# Designing a minibinder against chelonianin

The target was chelonianin from Caretta caretta.

Target sequence: QGDKRDICRLPPEQGPCKGRIPRYFYNPASRMCESFIYGGCKGNKNNFKTKAECVRACRPPERPGVCPKTSGPGICLHGCDSDSDCKEGQKCCFDGCGYICLTVAPSGSP

Starting binder sequence: MSEKLLRLLRHSREIIRMILKDPDLRRLASPRDRRDAEKLEKALKRAIKNPKDVAWGEFVMELTVNFIERFVGKNPEARKKLRKNIKRVIDAQ

A model of the two together, with the target as the first chain:
């Protein structure tokens, strides 16, 4: 009984081939699609040629904007599990030890 | 720190303390809510005692409003009991 999202929780697998092929996988701890090096054969379905394909398949509920950098230790709240738990204009941001909803500026600015 | 922000921090701390101590509100709080409320109470206390740290005060204020809005959104009984207190904090922003 697999959920489509079960693929997105698989670990990234390089496999036994000796290729050095950049690919993307969804990392549930960071809630982001991240790169890894794929060997070229075998592995698992958490393996996408582009970041866009990874986002489309694993569909993190990401809103535009960038989480502010934390300075110092967080207060370890468990305020959210994803951006959809937050008000419009907020993202679910890691604060060093927990997740909190923070207001973010629109992306596309330096 | 502006006097408005300091008043909001104090009113917000009052709400958090009510959630932790009032039997009707405390029973509505999940264990996760209670742990977060305790951490927020300490952070609010620090902000009030250190009014020169404006950045910390604004940070804690945003977190506290998010917590309060979530808590009363899932608990209509809490919204009713806290109505006056919430007006001072949420409507004033």
């Amino acid at each position: 009984q697999g959920d489509k999202r079960d693929i997105c929780r698989l670990p990234p697998e390089q496999g036994p081939c000796k290729g050095r092929i950049p690919r993307y996988f969804y990392n549930p701890a960071s809630r982001m699609c991240e790169s890894f090096i794929y060997g070229g054969c075998k592995g698992n379905k958490n393996n996408f040629k582009t970041k866009a394909e990874c986002v489309r398949a694993c569909r993190p509920p990401e809103r535009p904007g960038v989480c502010p950098k934390t300075s110092g230790p967080g207060i370890c709240l468990h305020g959210c599990d994803s951006d959809s738990d937050c008000k419009e204009g907020q993202k679910c941001c890691f604060d060093g030890c927990g997740y909190i909803c923070l207001t973010v500026a629109p992306s596309g600015s330096p | 720190m502006s006097e408005k922000l300091l008043r909001l921090l104090r009113h917000s701390r009052e709400i958090i303390r009510m959630i932790l101590k009032d039997p009707d509100l405390r029973r509505l709080a999940s264990p996760r809510d209670r742990r977060d409320a305790e951490k927020l109470e300490k952070a609010l206390k620090r902000a009030i005692k250190n009014p020169k740290d404006v950045a910390w005060g604004e940070f804690v204020m945003e977190l506290t409003v998010n917590f309060i809005e979530r808590f009363v959104g899932k608990n209509p009984e809490a919204r009713k009991k806290l109505r006056k207190n919430i007006k001072r904090v949420i409507d004033a922003q």

All structures and outcomes described here are computed predictions, and none was tested by experiment.

## Trial 1: Asp36 to Asn

Asp36, in the binder's third helix, lay against the target's Leu77 and His78 and hydrogen-bonded to the His78 backbone. With Asn in its place, the binder ended up with about the same predicted binding. The variant could not be placed reliably on the target, so its contacts offered no explanation. The starting design remained the template for further mutations.

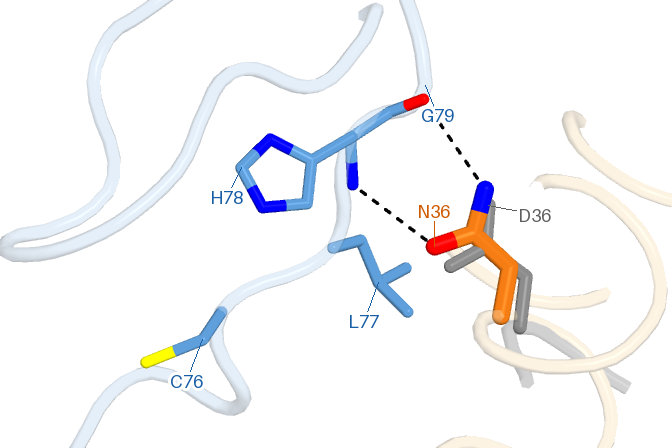
Asp36 to Asn, with the old side chain in gray, the new one in orange, and target residues Cys76, Leu77, His78 and Gly79 in blue. Throughout, dashed lines are the polar contacts of just the one model drawn; the text follows the consensus of the predictions, so the two can differ.

## Trial 2: Asp36 to Asn and Leu63 to Val

Asp36 to Asn was paired with Leu63 to Val in the fourth helix, where the leucine touched the target's Ile75, Leu77 and Ile100. Relative to the template, the pair gave a better predicted binder, and both mutations were carried forward.

Asn36 kept the backbone hydrogen bond, and Val63 met the same hydrophobic patch. The binder's Arg46 and Trp56 now reached target Pro73, and its Phe59 reached target Ile75. Since Asn alone had made little difference, valine probably supplied the gain, perhaps because its shorter side chain let the helices settle closer to the target.

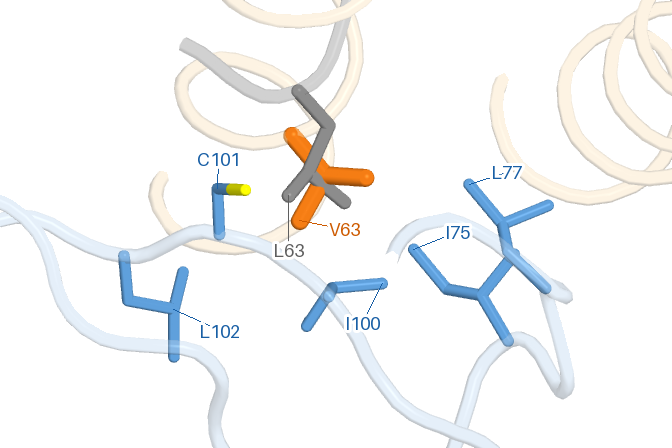
Leu63 to Val beside target residues Ile75, Leu77, Ile100 and Leu102.

## Trial 3: Ala55 to Leu

Ala55, in the binder's fourth helix, only grazed target Ser71. When the Leu variant was compared with the template, the predicted advantage went to the variant, which became the new template. Leucine brushed Ser71 just as lightly, so the contacts did not explain the gain.

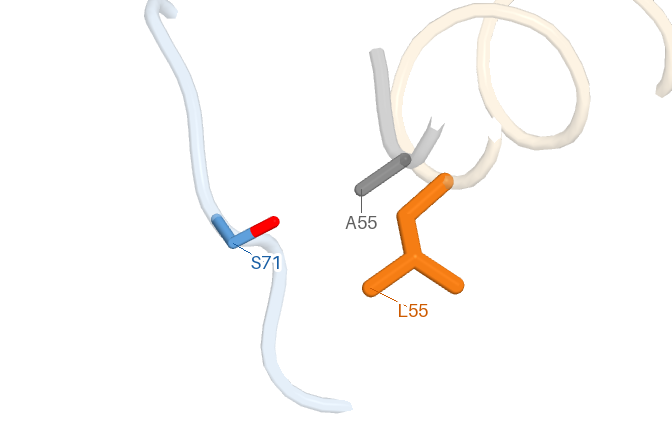
Ala55 to Leu near target Ser71.

## Trial 4: Asn36 to Val

The binder's Asn36 touched target Leu77 and hydrogen-bonded to the backbone of the adjacent His78. Modelling suggested that changing it to Val hindered recognition of the target, so Asn stayed.

Valine still touched Leu77, but its nonpolar side chain could not form the hydrogen bond, a likely cause of the decline. Nearby, binder Arg32 lost its packing against target His78 and its salt bridge to target Asp81.

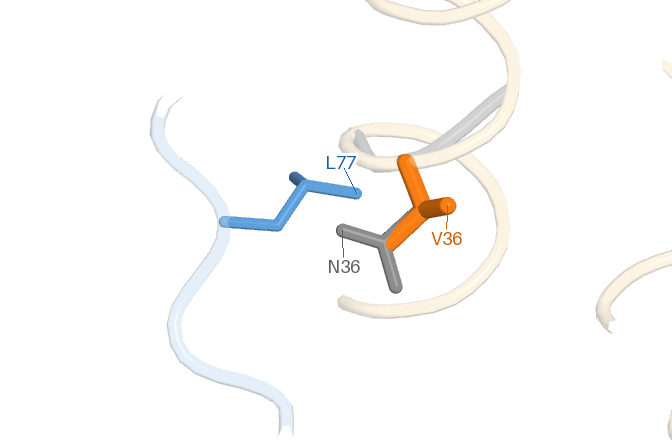
Asn36 to Val beside target Leu77, with the old binder superimposed on the new pose.

## Trial 5: Trp56 to Tyr

Trp56, in the binder's fourth helix, rested on the target loop at Gly72 and Pro73 and hydrogen-bonded to the Pro73 backbone. With Tyr there, the binder was expected to bind more tightly, and the mutation joined the template.

Tyrosine kept the packing without the hydrogen bond, while binder Arg70 gained a bond to the backbone of target Asp85. Aromatic rings stack well against proline, and the smaller ring may have fitted this loop more comfortably.

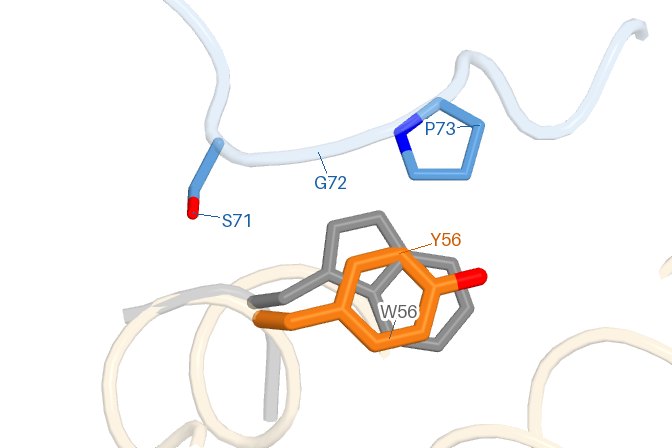
Trp56 to Tyr beside target residues Ser71, Gly72 and Pro73.

## Trial 6: Arg70 to Tyr

Arg70, further along the binder's fourth helix, hydrogen-bonded to the target backbone at Gly79 and Asp85. After mutation to Tyr, predicted binding ended up about where it had been, and the template was retained.

Tyrosine found no stable partner, and the salt bridge from binder Arg32 to target Asp81 disappeared. Either these interactions contributed little, or new packing against the target's Ser71 and Thr103 compensated.

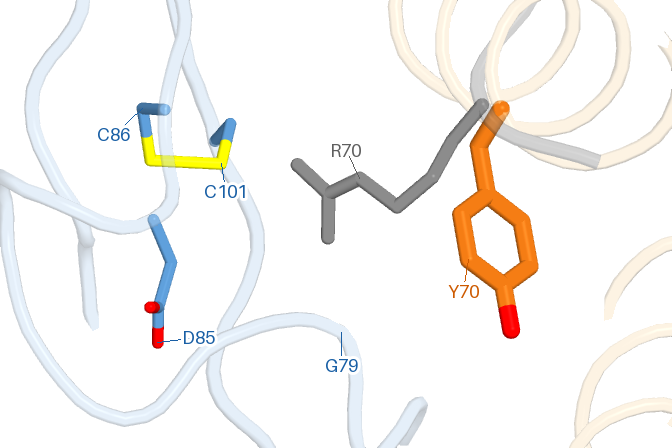
Arg70 to Tyr near target residues Gly79, Asp85, Cys86 and Cys101.

## Trial 7: Lys39 to Arg

Lys39, in the binder's third helix, lay against target Cys76 and hydrogen-bonded to its backbone. Relative to the template, Arg made a poorer predicted binder and was dropped.

Arginine preserved both the charge and the local contacts, although binder Arg32 lost its salt bridge. That loss had been tolerated in trial 6, so the contacts gave no clear explanation.

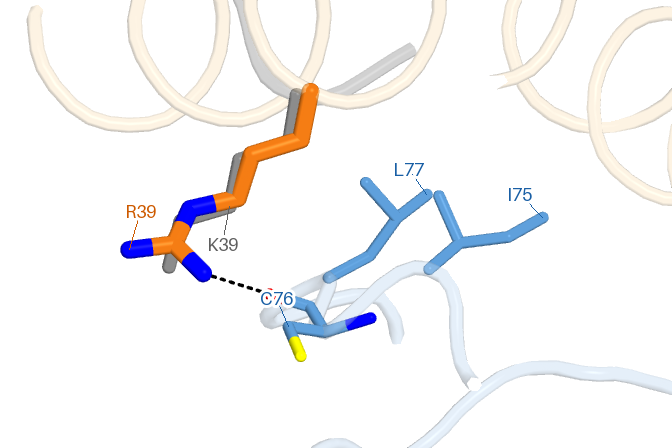
Lys39 to Arg beside target residues Ile75, Cys76 and Leu77.

## Trial 8: Leu40 to Val

Leu40, also in the binder's third helix, made hydrophobic contact with target Leu77. Between the Val variant and the template, the computed advantage lay with the template, which was kept.

Valine still reached Leu77, but binder Asn66 lost its hydrogen bond to target Gln90, and binder Arg32 its salt bridge. A shorter, beta-branched residue, less suited to a helix, may have subtly altered how the binder sat.

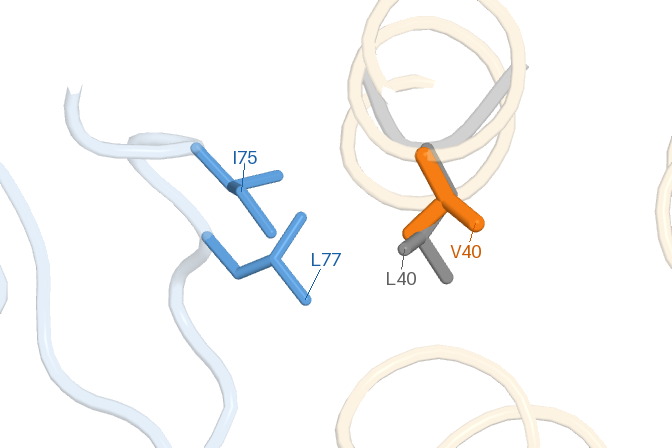
Leu40 to Val beside target residues Ile75 and Leu77.

## Trial 9: Ala43 to Leu and Arg70 to Leu

Leucine replaced both the binder's Ala43, which touched target Ile75 from the third helix, and its Arg70, which bonded to the target backbone at Gly79 and Asp85. The prediction was that the pair severely hindered recognition, and neither mutation was kept.

The binder shifted on the target. Its Leu43 only skimmed target Pro73 and Ile75, its Leu70 met target Leu77, and its Arg32 let go of target His78 and Asp81. Crowding at position 43 was a plausible cause, but neither mutation was tried alone.

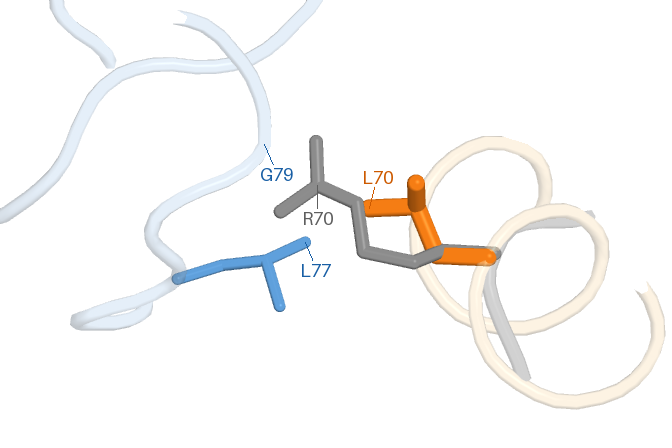
Arg70 to Leu near target residues Leu77 and Gly79, with the old binder superimposed on the new pose.

## Trial 10: Arg32 to Ser and Glu62 to His

The binder's Arg32, in the third helix, engaged target His78 and Asp81. Its Glu62, in the fourth, touched target Leu102 and hydrogen-bonded to the side chain and backbone of target Thr103. With Ser and His in their respective places, the binder was expected to bind far less tightly, and the template stood.

Serine scarcely reached His78. Histidine touched target Pro68 and kept only the backbone bond to Thr103, while binder Phe59 left target Ile100 and Leu102. Losing long, charged side chains probably loosened both helices, although the two effects could not be separated.

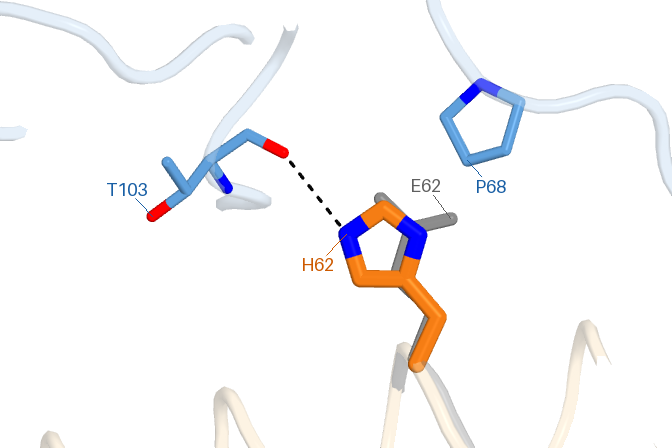
Glu62 to His near target residues Pro68 and Thr103, with the old binder superimposed on the new pose.

## Trial 11: Asn36 to Tyr

The binder's Asn36, which contacted target Leu77 and the backbone of target His78, was changed to Tyr. Predicted binding ended up far worse, and Asn was retained.

Like valine, tyrosine touched Leu77 without making the hydrogen bond, and the binder's Arg32 and Lys39 lost packing against target His78 and Cys76, respectively. The bulk of the ring may have accounted for the larger penalty.

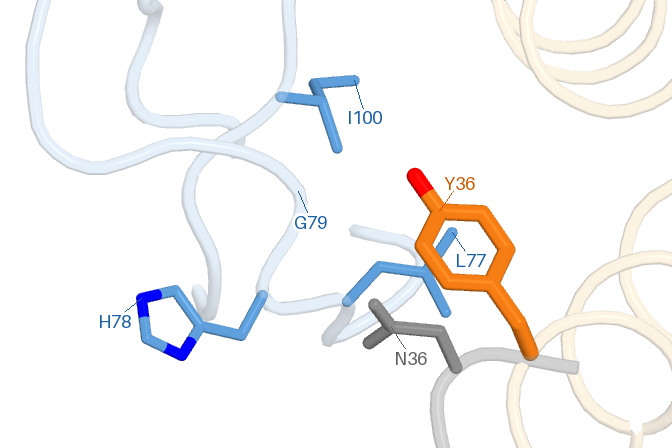
Asn36 to Tyr near target residues Leu77, His78, Gly79 and Ile100.

## Trial 12: Asn66 to Tyr

Asn66, in the binder's fourth helix, hydrogen-bonded to target Gln90 and the backbone of target Cys101. Relative to the template, Tyr made a much poorer predicted binder and was discarded.

No reliable arrangement of the complex emerged. A large ring presumably could not stand in for a compact amide that both donates and accepts hydrogen bonds.

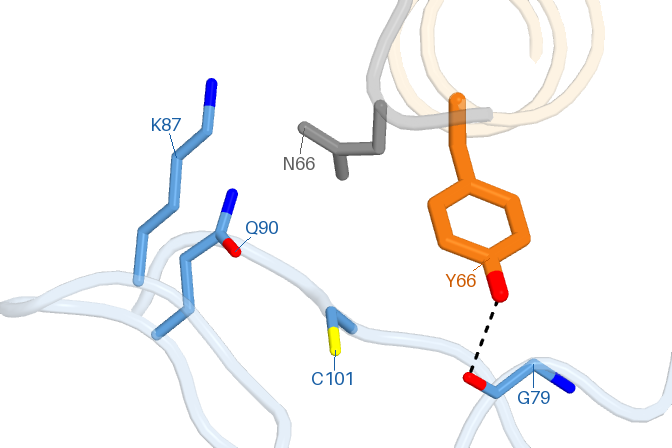
Asn66 to Tyr near target residues Gly79, Lys87, Gln90 and Cys101.

## Trial 13: Asn36 to Asp and Arg70 to Gln

Binder Asn36 reverted to Asp, and binder Arg70 became Gln. Both had bonded to the target backbone, the former at His78 and the latter at Gly79 and Asp85. The predicted comparison gave a slight advantage to the template, which stayed.

Asp36 touched target Leu77 but lacked the hydrogen bond it had made in the starting design, and Gln70 made no lasting contact. The missing bonds at either position could have caused the small decline.

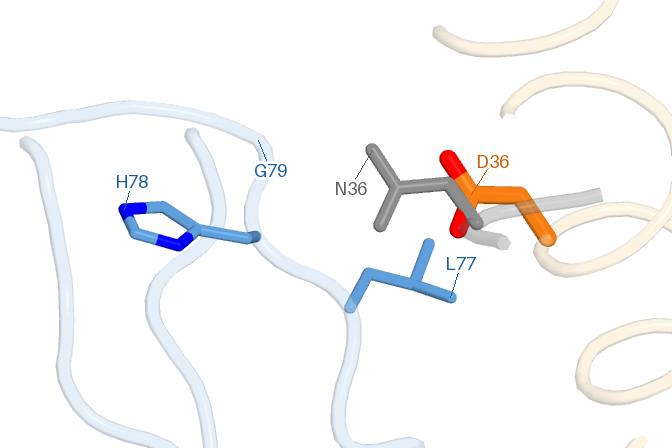
Asn36 to Asp beside target residues Leu77, His78 and Gly79.

## Trial 14: Val63 to Leu

The binder's Val63, seated against the target's Ile75, Leu77 and Ile100, reverted to Leu. Modelling suggested that this greatly hindered recognition, so Val was kept.

Leucine touched the same residues, but binder Tyr56 lost target Pro73, and binder Phe59 lost target Ile75 and Leu102. This single mutation supported the inference from trial 2 that the longer side chain held neighbouring rings away from the target.

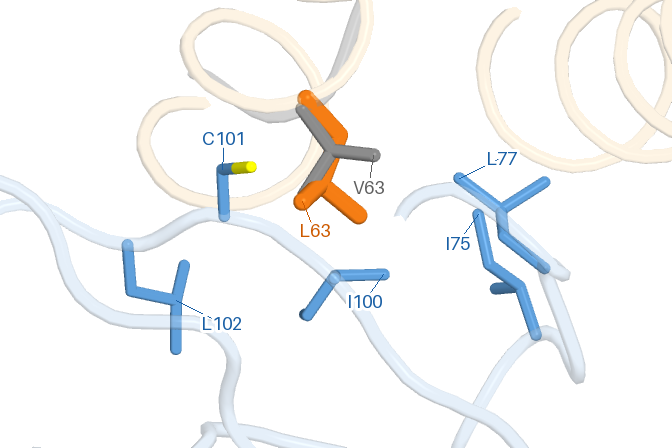
Val63 to Leu beside target residues Ile75, Leu77, Ile100 and Leu102.

## Trial 15: Val63 to Leu and Arg70 to Gln

Val63 to Leu, at the hydrophobic patch, was combined with Arg70 to Gln, where arginine had bonded to target Gly79 and Asp85. With both, the binder was expected to bind much less tightly, and neither was adopted.

Leu63 now met the target's Leu77, Asp95 and Leu102, and Gln70 bonded to the backbone of target Cys101. Binder Arg32 lost its hydrogen bond and salt bridge. Given trial 14, leucine was probably enough to explain the result.

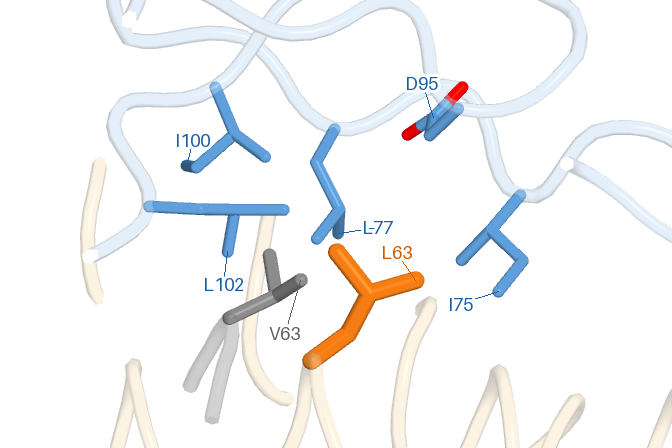
Val63 to Leu among target residues Ile75, Leu77, Asp95, Ile100 and Leu102.

## What the predictions favored

The best design was the template established in trial 5, carrying Asp36 to Asn, Ala55 to Leu, Trp56 to Tyr and Leu63 to Val. It was predicted to bind far better than the starting design, with moderate confidence in the modelled interface.

Final binder sequence: MSEKLLRLLRHSREIIRMILKDPDLRRLASPRDRRNAEKLEKALKRAIKNPKDVLYGEFVMEVTVNFIERFVGKNPEARKKLRKNIKRVIDAQ

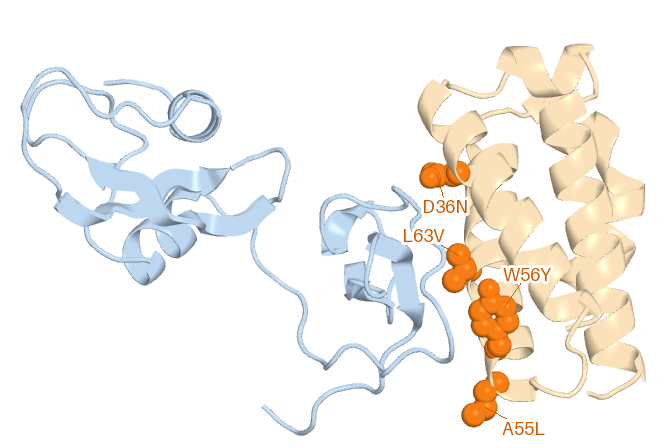
The final complex, with the target in pale blue, the binder in pale orange, and side chains that differ from the start as orange spheres.

The predictions favored closely fitted hydrophobic side chains over the target's Ile75, Leu77, Ile100 and Leu102, supplied by the binder's Leu40, Ala43, Phe59 and Val63. The preferred size depended on position, with valine ahead of leucine at 63 and the reverse at 40. Tyr was favored over Trp at binder position 56, against target Gly72 and Pro73, and Leu over Ala at 55 for reasons that remained unclear.

Around this patch, the favored binder held the target backbone with polar side chains: Arg32, Asn36, Lys39, Glu62 and Asn66. Its Glu69 paired with target Lys87 but was never varied, and its Arg70 tolerated replacement by Tyr. Position 36 suited a small hydrogen-bonding residue. The predictions argued against Val or Tyr there, Arg at 39, Tyr at 66, and the combinations of Leu43 with Leu70 and Ser32 with His62.